The target is the addiction module antidote protein, HigA family, from Paracoccaceae.

Target sequence: MLQTLNSPTITEALDPVHPGEVLAEEFLAPKGLSAAALARHIGVPANRVSEIVAGRRAITGDTALRLAAAFGTSAEFWMGLQMRWELAVAARRGVGEVGPL

Starting nanobody, numbered sequentially along the chain: QVQLQESGGGSVQAGGSLKLSCAASGRAFSVFYLGWFRQAPGQDREFVATIDMFGSTYYADSVKGRFTISRDNAKNTGYLQMNSLKPEDTAVYYCAATALQDAHRVEKIQYWGQGTQVTVSS

Predicted starting complex, target first:
Amino acid sequence: MLQTLNSPTITEALDPVHPGEVLAEEFLAPKGLSAAALARHIGVPANRVSEIVAGRRAITGDTALRLAAAFGTSAEFWMGLQMRWELAVAARRGVGEVGPL
Amino acid sequence: QVQLQESGGGSVQAGGSLKLSCAASGRAFSVFYLGWFRQAPGQDREFVATIDMFGSTYYADSVKGRFTISRDNAKNTGYLQMNSLKPEDTAVYYCAATALQDAHRVEKIQYWGQGTQVTVSS
Repeated sequence: MLQTLNSPTITEALDPVHPGEVLAEEFLAPKGLSAAALARHIGVPANRVSEIVAGRRAITGDTALRLAAAFGTSAEFWMGLQMRWELAVAARRGVGEVGPL
Repeated sequence: QVQLQESGGGSVQAGGSLKLSCAASGRAFSVFYLGWFRQAPGQDREFVATIDMFGSTYYADSVKGRFTISRDNAKNTGYLQMNSLKPEDTAVYYCAATALQDAHRVEKIQYWGQGTQVTVSS
């Protein structure tokens, strides 16, 4: 639980960070690269990168491998960001009553 | 835009212990490699330890068995427990973070703390 008595949900734990924000702020901005320039470099349509940066598109395994090659990260770094984002969003929406088997 | 700040440095006699902390700001701390490097006067900054997003740890041979790296992602904090300290461990210790592979190499580190002095006297 977050801050007080029994904050009722995990939706208030931490602000989730979309992988696109990390891509834009930690990788593109320091290098002065646009989304379009990155898309050309990694060989994908320009809208794939721009939509990821805007927070509208998930990072897939294919994209993670391409970003890893371009930036020298692991692909797991990108998939880890995506995993945390998806879990945080799903938790905020809730999944109803699901008990253990 | 990760910012790192070390604390817990100080003076201790040989054989003693210290625990360093690294407070991190930044939204993706839990997926970065978190590491510690050190620099003695007149020497290059050298690798001490790193921990990846899965909790796997790696240590320089000179500190294996004496130092333990850990992280608490809920508190955005990393730690270095240093036991059985030797005068040779005297250095400024730097917290480090990177998304790049080969996080044991100085040139792969994206973010550095300001450093905290550890002095081990005989």

All structures and binding effects described here are predicted by computation rather than measured in a laboratory.

## Step 1: F29Y/A99T/Q101A

F29Y/A99T/Q101A gives a poorer predicted binder than the starting design. Originally, the binder's Phe29 in CDR1 has no steady contact. In CDR3, Ala99 rests on target Phe77, while Gln101 lies against target Thr73 and Ser74 and forms a backbone hydrogen bond with Gly72. Trimming Gln101 may cost packing, but the variant cannot be placed reliably and the mutations cannot be separated. The starting design stays.

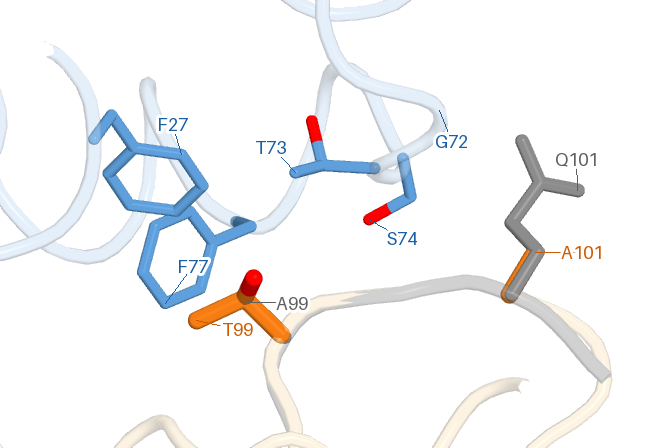
Q101A and A99T laid onto the earlier pose near target Gly72, Thr73, Ser74 and Phe77, with old side chains gray, new ones orange and target residues blue. These views use one predicted model apiece and draw its polar contacts as dashes; the discussion ignores those that don't recur across predictions.

## Step 2: S30L/M53F/A99T

S30L/M53F/A99T is expected to enhance affinity greatly, and it becomes the best design so far. The nanobody adopts a different pose. Its residue 30, in CDR1, trades a hydrogen bond to target Arg84 for packing against Glu26. Residue 53, in CDR2, moves from target Gly80 to Arg84, whose long, flat-ended side chain can suit an aromatic ring. Thr99, like the alanine before it, touches target Phe77. With three mutations and a new pose, no single change can take the credit.

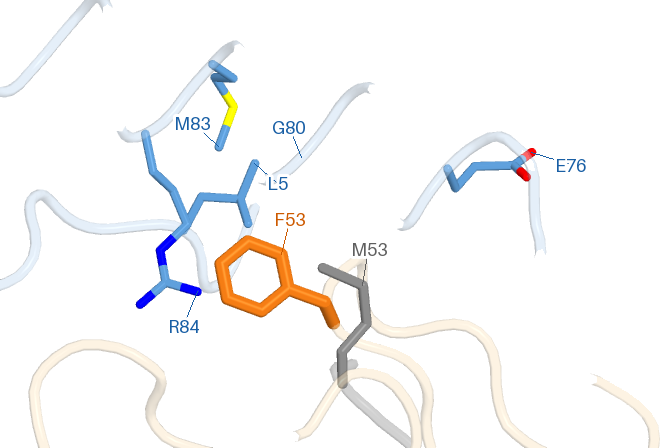
M53F with target Gly80, Met83 and Arg84.

## Step 3: L30G/Q101G/I109Y

L30G/Q101G/I109Y yields a much poorer predicted binder, with no dependable pose. The glycines remove the binder side chains that meet target Glu26 (Leu30) and Thr73 and Ser74 (Gln101), whereas Ile109 in CDR3 has no steady contact to lose. Lost packing and floppier loops could both contribute.

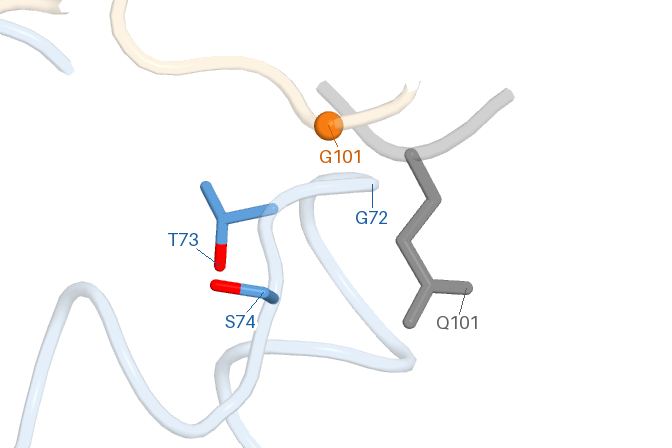
Q101G beside target Gly72, Thr73 and Ser74.

## Step 4: F54L

On its own, F54L is expected to reduce affinity sharply. The binder's Phe54, in CDR2, lies across target Glu76, Gly80 and Met83, and the leucine variant finds no convincing pose. Glycine leaves an open patch on a helix, which a broad ring probably covers better than a smaller, branched side chain.

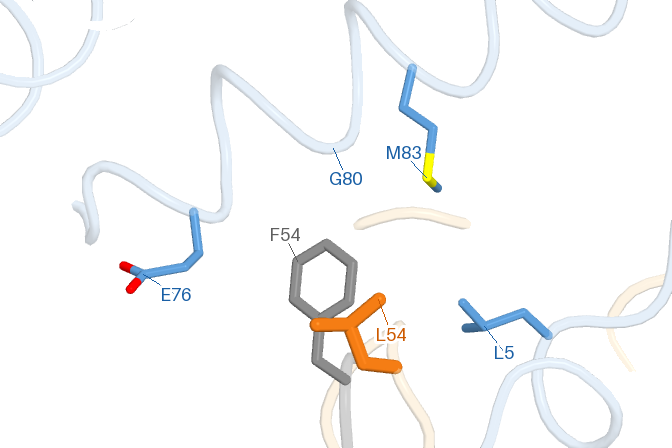
F54L with target Glu76, Gly80 and Met83.

## Step 5: F32Q

With F32Q, the nanobody is a far poorer predicted binder. Its Phe32, in CDR1, sits against target Glu76 and Phe77. Glutamine keeps only the Phe77 contact, and the pose shifts. A flexible, polar side chain seems a weak substitute for a ring beside this aromatic residue.

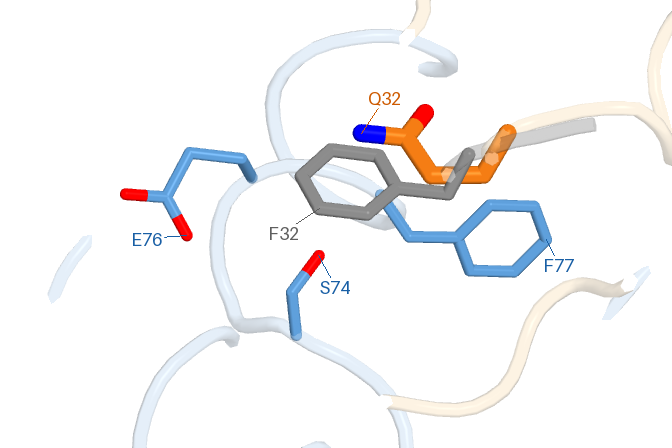
F32Q near target Ser74, Glu76 and Phe77.

## Step 6: R27P

A large reduction in affinity is expected from R27P. The binder's Arg27, in CDR1, forms salt bridges with target Glu25 and Glu26 and also leans on Glu26. With proline, the pose is uncertain. Proline both removes the positive charge and restricts the backbone, and either effect could matter.

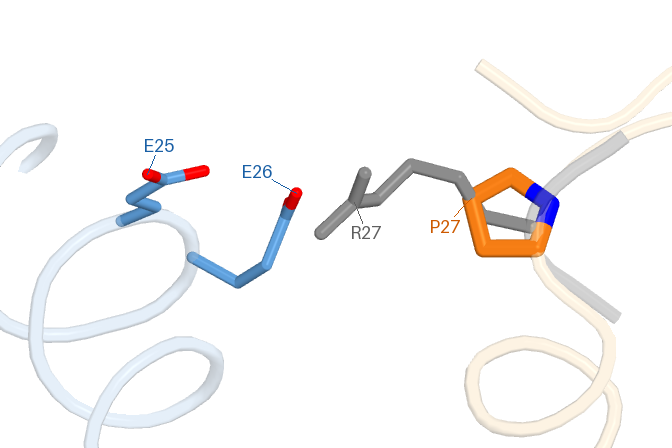
R27P facing target Glu25 and Glu26.

## Step 7: F32I/Y33R/L100T

The F32I/Y33R/L100T variant is a much poorer predicted binder and lacks a reliable pose. The binder's Tyr33 (CDR1) only grazes target Ser74, and its Leu100 (CDR3) only brushes Phe71, Gly72 and Thr73. Given step 5, losing the Phe32 ring is the leading suspect, although isoleucine is not tested alone.

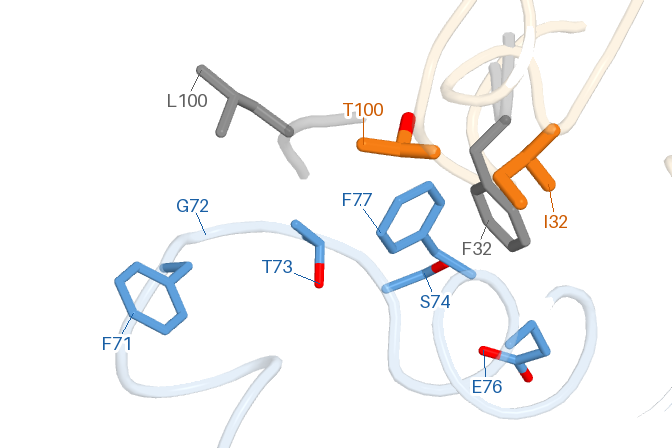
F32I and L100T near target Phe71 to Ser74, Glu76 and Phe77.

## Step 8: F29Y

F29Y is expected to enhance affinity, giving a new best design so far. In the pose reached at step 2, the binder's Phe29 nestles against target Val17, Val22 and Leu81. Tyrosine keeps an aromatic ring on this hydrophobic patch and touches the same residues, so the contacts do not explain the gain. This mutation was also part of step 1, which shows that a combination's result need not apply to each member.

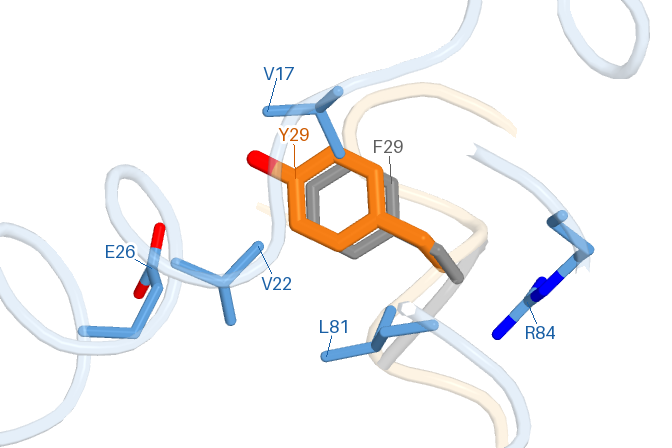
F29Y with target Val17, Val22 and Leu81.

## Step 9: V31T/Q101A/K108N

V31T/Q101A/K108N makes a far poorer predicted binder than the step 8 design. Binder positions 31 (CDR1) and 108 (CDR3) have no steady contacts before or after. Ala101 retains the backbone hydrogen bond with target Gly72, but loses glutamine's hydrogen bond to the Thr73 backbone and its packing on Thr73 and Ser74. Those losses are the likeliest cause, and a new contact between binder Tyr29 and target Glu26 does not compensate.

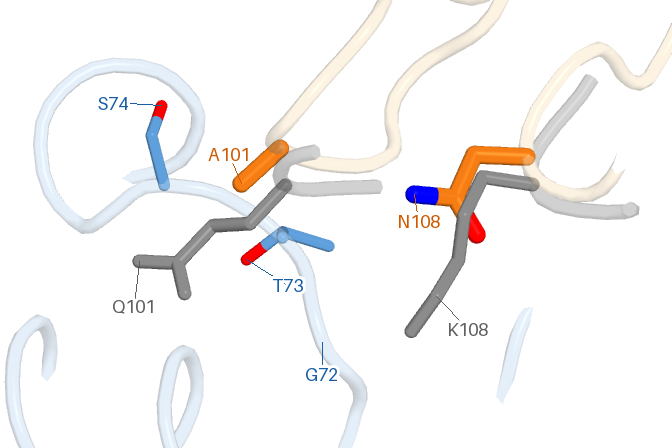
Q101A and K108N, shown with target Gly72, Thr73 and Ser74.

## Step 10: F32K

F32K is expected to reduce affinity greatly. Lysine might seem a natural partner for target Glu76, but no trustworthy pose emerges. Any charge attraction apparently fails to replace the packing of the binder's Phe32 against target Glu76 and Phe77.

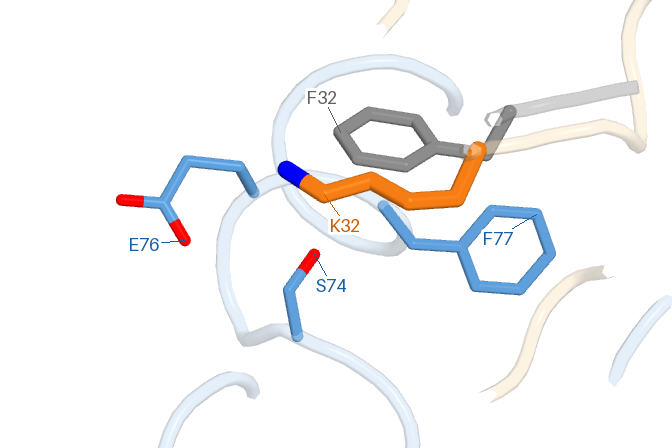
F32K laid onto the earlier pose near target Ser74, Glu76 and Phe77.

## Step 11: Y29D/Y33Q/Y111N

Replacing three tyrosines through Y29D/Y33Q/Y111N produces a much poorer predicted binder, with an unresolved pose. The binder's Tyr33 hardly reaches target Ser74, and Tyr111 in CDR3 has no steady contact. Y29D is the most plausible cause, since it swaps the ring on target Val17, Val22 and Leu81 for a short, charged group that is costly to bury.

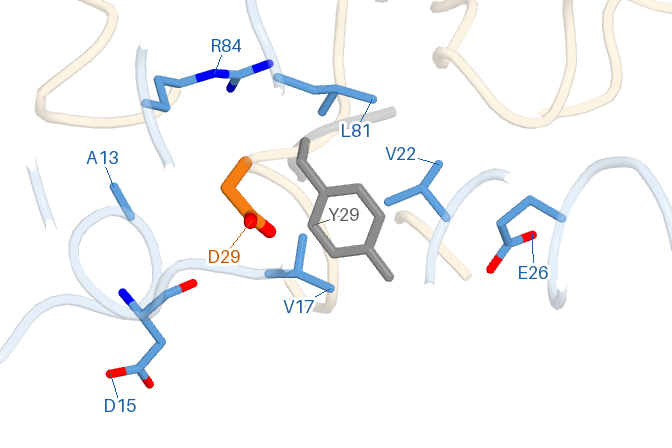
Y29D laid onto the earlier pose near target Val17, Val22, Glu26 and Leu81.

## Step 12: L30R

L30R is expected to reduce affinity substantially. Where the binder's Leu30 packs against target Glu26, arginine forms a salt bridge, but its neighbors rearrange. Binder Arg27 stops packing on Glu26, and binder Tyr29 leaves target Val17 while gaining contacts with Phe77 and Glu26, including a hydrogen bond to the latter. The new polar interactions appear to be worth less than the packing they displace.

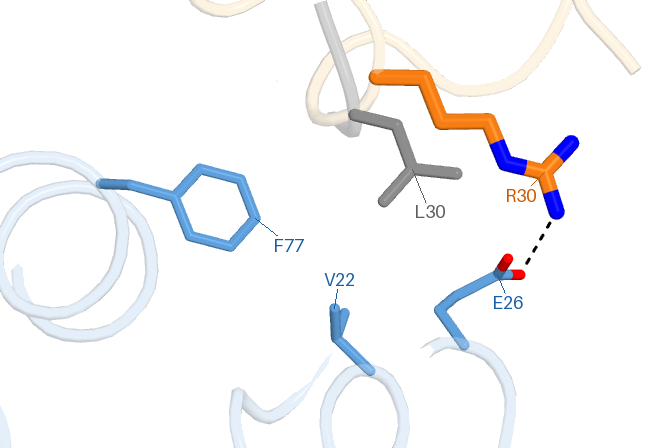
L30R with target Val22, Glu26 and Phe77.

## Step 13: Q101G

Q101G alone gives a far poorer predicted binder. The backbone hydrogen bond with target Gly72 survives, but the packing on Thr73 and Ser74 and the hydrogen bond to the Thr73 backbone disappear. Alanine loses the same contacts in step 9, suggesting that the glutamine side chain itself helps hold CDR3 here.

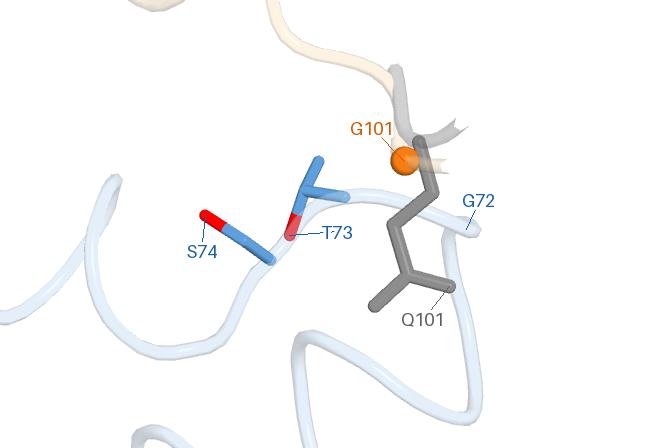
Q101G with target Gly72, Thr73 and Ser74.

## Step 14: Y29E/L30R/F54S

Affinity is expected to fall steeply with Y29E/L30R/F54S, and the model settles on no clear pose. The binder loses its rings on the target's Val17 patch and over Gly80, and carries the arginine already unfavorable in step 12. Any of the three could be responsible.

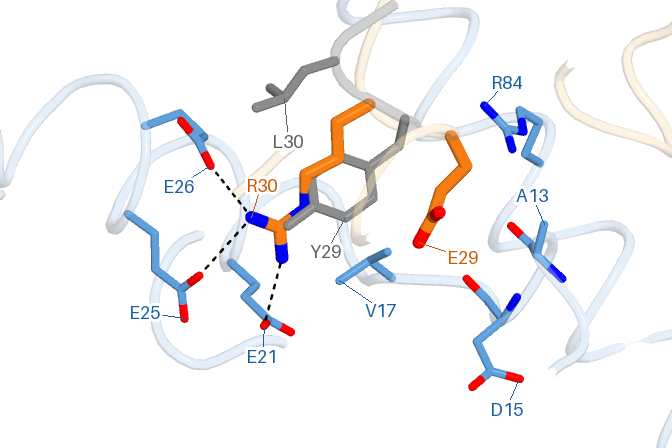
L30R and Y29E near target Val17, Glu21, Glu25 and Glu26.

## Step 15: R27I/L30G/F53K

R27I/L30G/F53K is another much poorer predicted binder without a secure pose. It removes the binder side chains that engage target Glu25 and Glu26. It also replaces the ring against target Arg84 with a lysine, whose like charge may be repelled. Their separate effects are unknown.

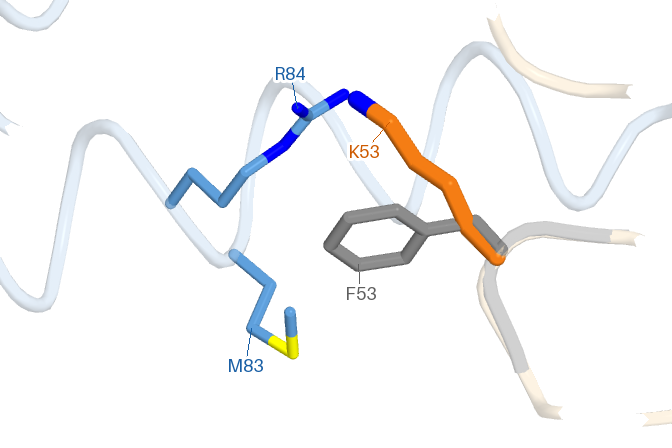
F53K laid onto the earlier pose beside target Met83 and Arg84.

## Step 16: L30R/F32N/F54T

Combining L30R/F32N/F54T is expected to reduce affinity markedly and leaves the pose undetermined. Binder side chains that pack on target Glu26, Phe77 and the Gly80 patch all become polar or charged. The result agrees with the earlier single mutations at these positions, without showing which dominates.

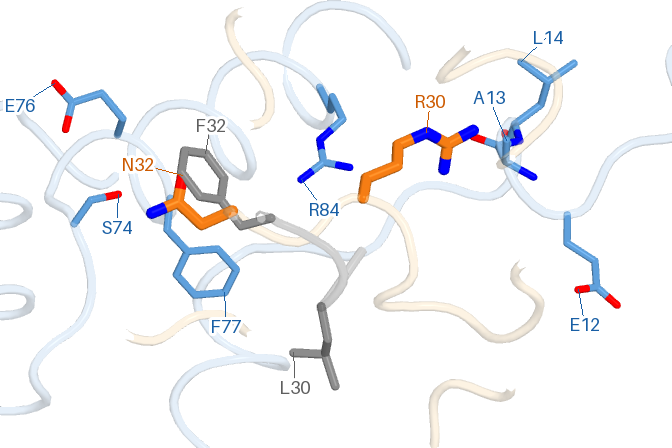
L30R and F32N laid onto the earlier pose, with target residues including Glu76, Phe77 and Arg84.

## Step 17: F32N

By itself, F32N makes a much poorer predicted binder. Asparagine still touches target Phe77 and adds a hydrogen bond to Ser74, but loses Glu76, while binder Phe54 loses contact with target Gly80. The Phe32 ring may therefore support packing beyond its own position.

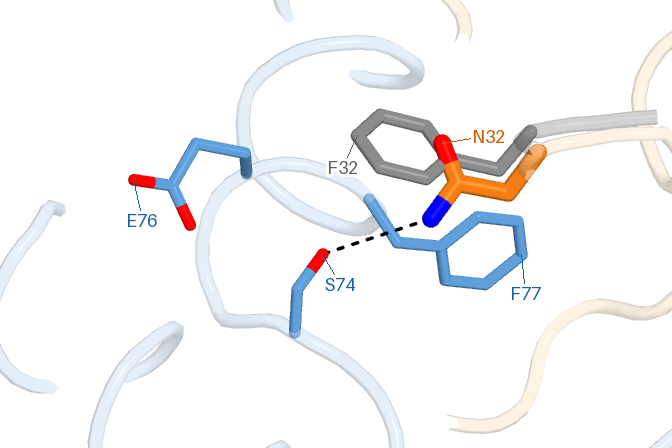
F32N near target Ser74, Glu76 and Phe77.

## What the predictions favor

The best design overall comes from step 8 and carries F29Y/S30L/M53F/A99T. It is a far better predicted binder than the start, with a confidently modelled interface.

Final sequence: QVQLQESGGGSVQAGGSLKLSCAASGRAYLVFYLGWFRQAPGQDREFVATIDFFGSTYYADSVKGRFTISRDNAKNTGYLQMNSLKPEDTAVYYCAATTLQDAHRVEKIQYWGQGTQVTVSS

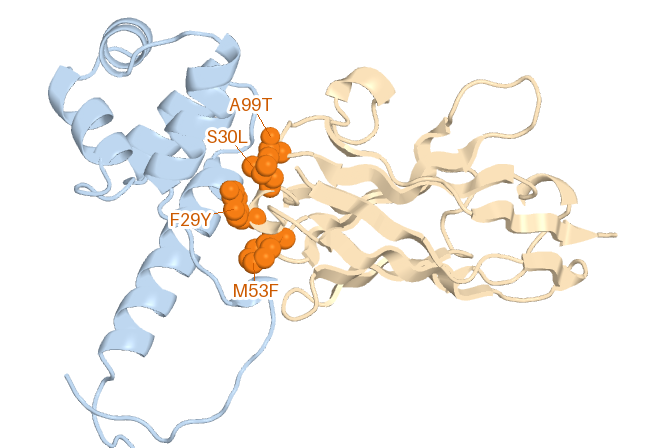
The final complex, with the target pale blue, the binder pale orange and side chains that differ from the start as orange spheres.

The predictions favor aromatic rings on the target's helical surface and nearby hydrophobic patch. These are binder Phe32 against target Glu76 and Phe77, Phe54 across Glu76, Gly80 and Met83, and Tyr29, preferred to phenylalanine, on Val17, Val22 and Leu81. Binder Phe53 on target Arg84 and Thr99 on target Phe27 and Phe77 extend the interface, though neither is tested alone.

At the target's acidic Glu25 and Glu26, the favored arrangement is a positive charge from binder Arg27 with nonpolar packing from Leu30. At the target's Gly72 to Ser74 loop, it is binder Gln101, long and polar enough to both pack and hydrogen bond.

The changes to avoid are polar or charged replacements for binder Phe32, leucine at 54, proline at 27, arginine at 30 and shortening Gln101. In these models, a new salt bridge or hydrogen bond does not make up for lost packing.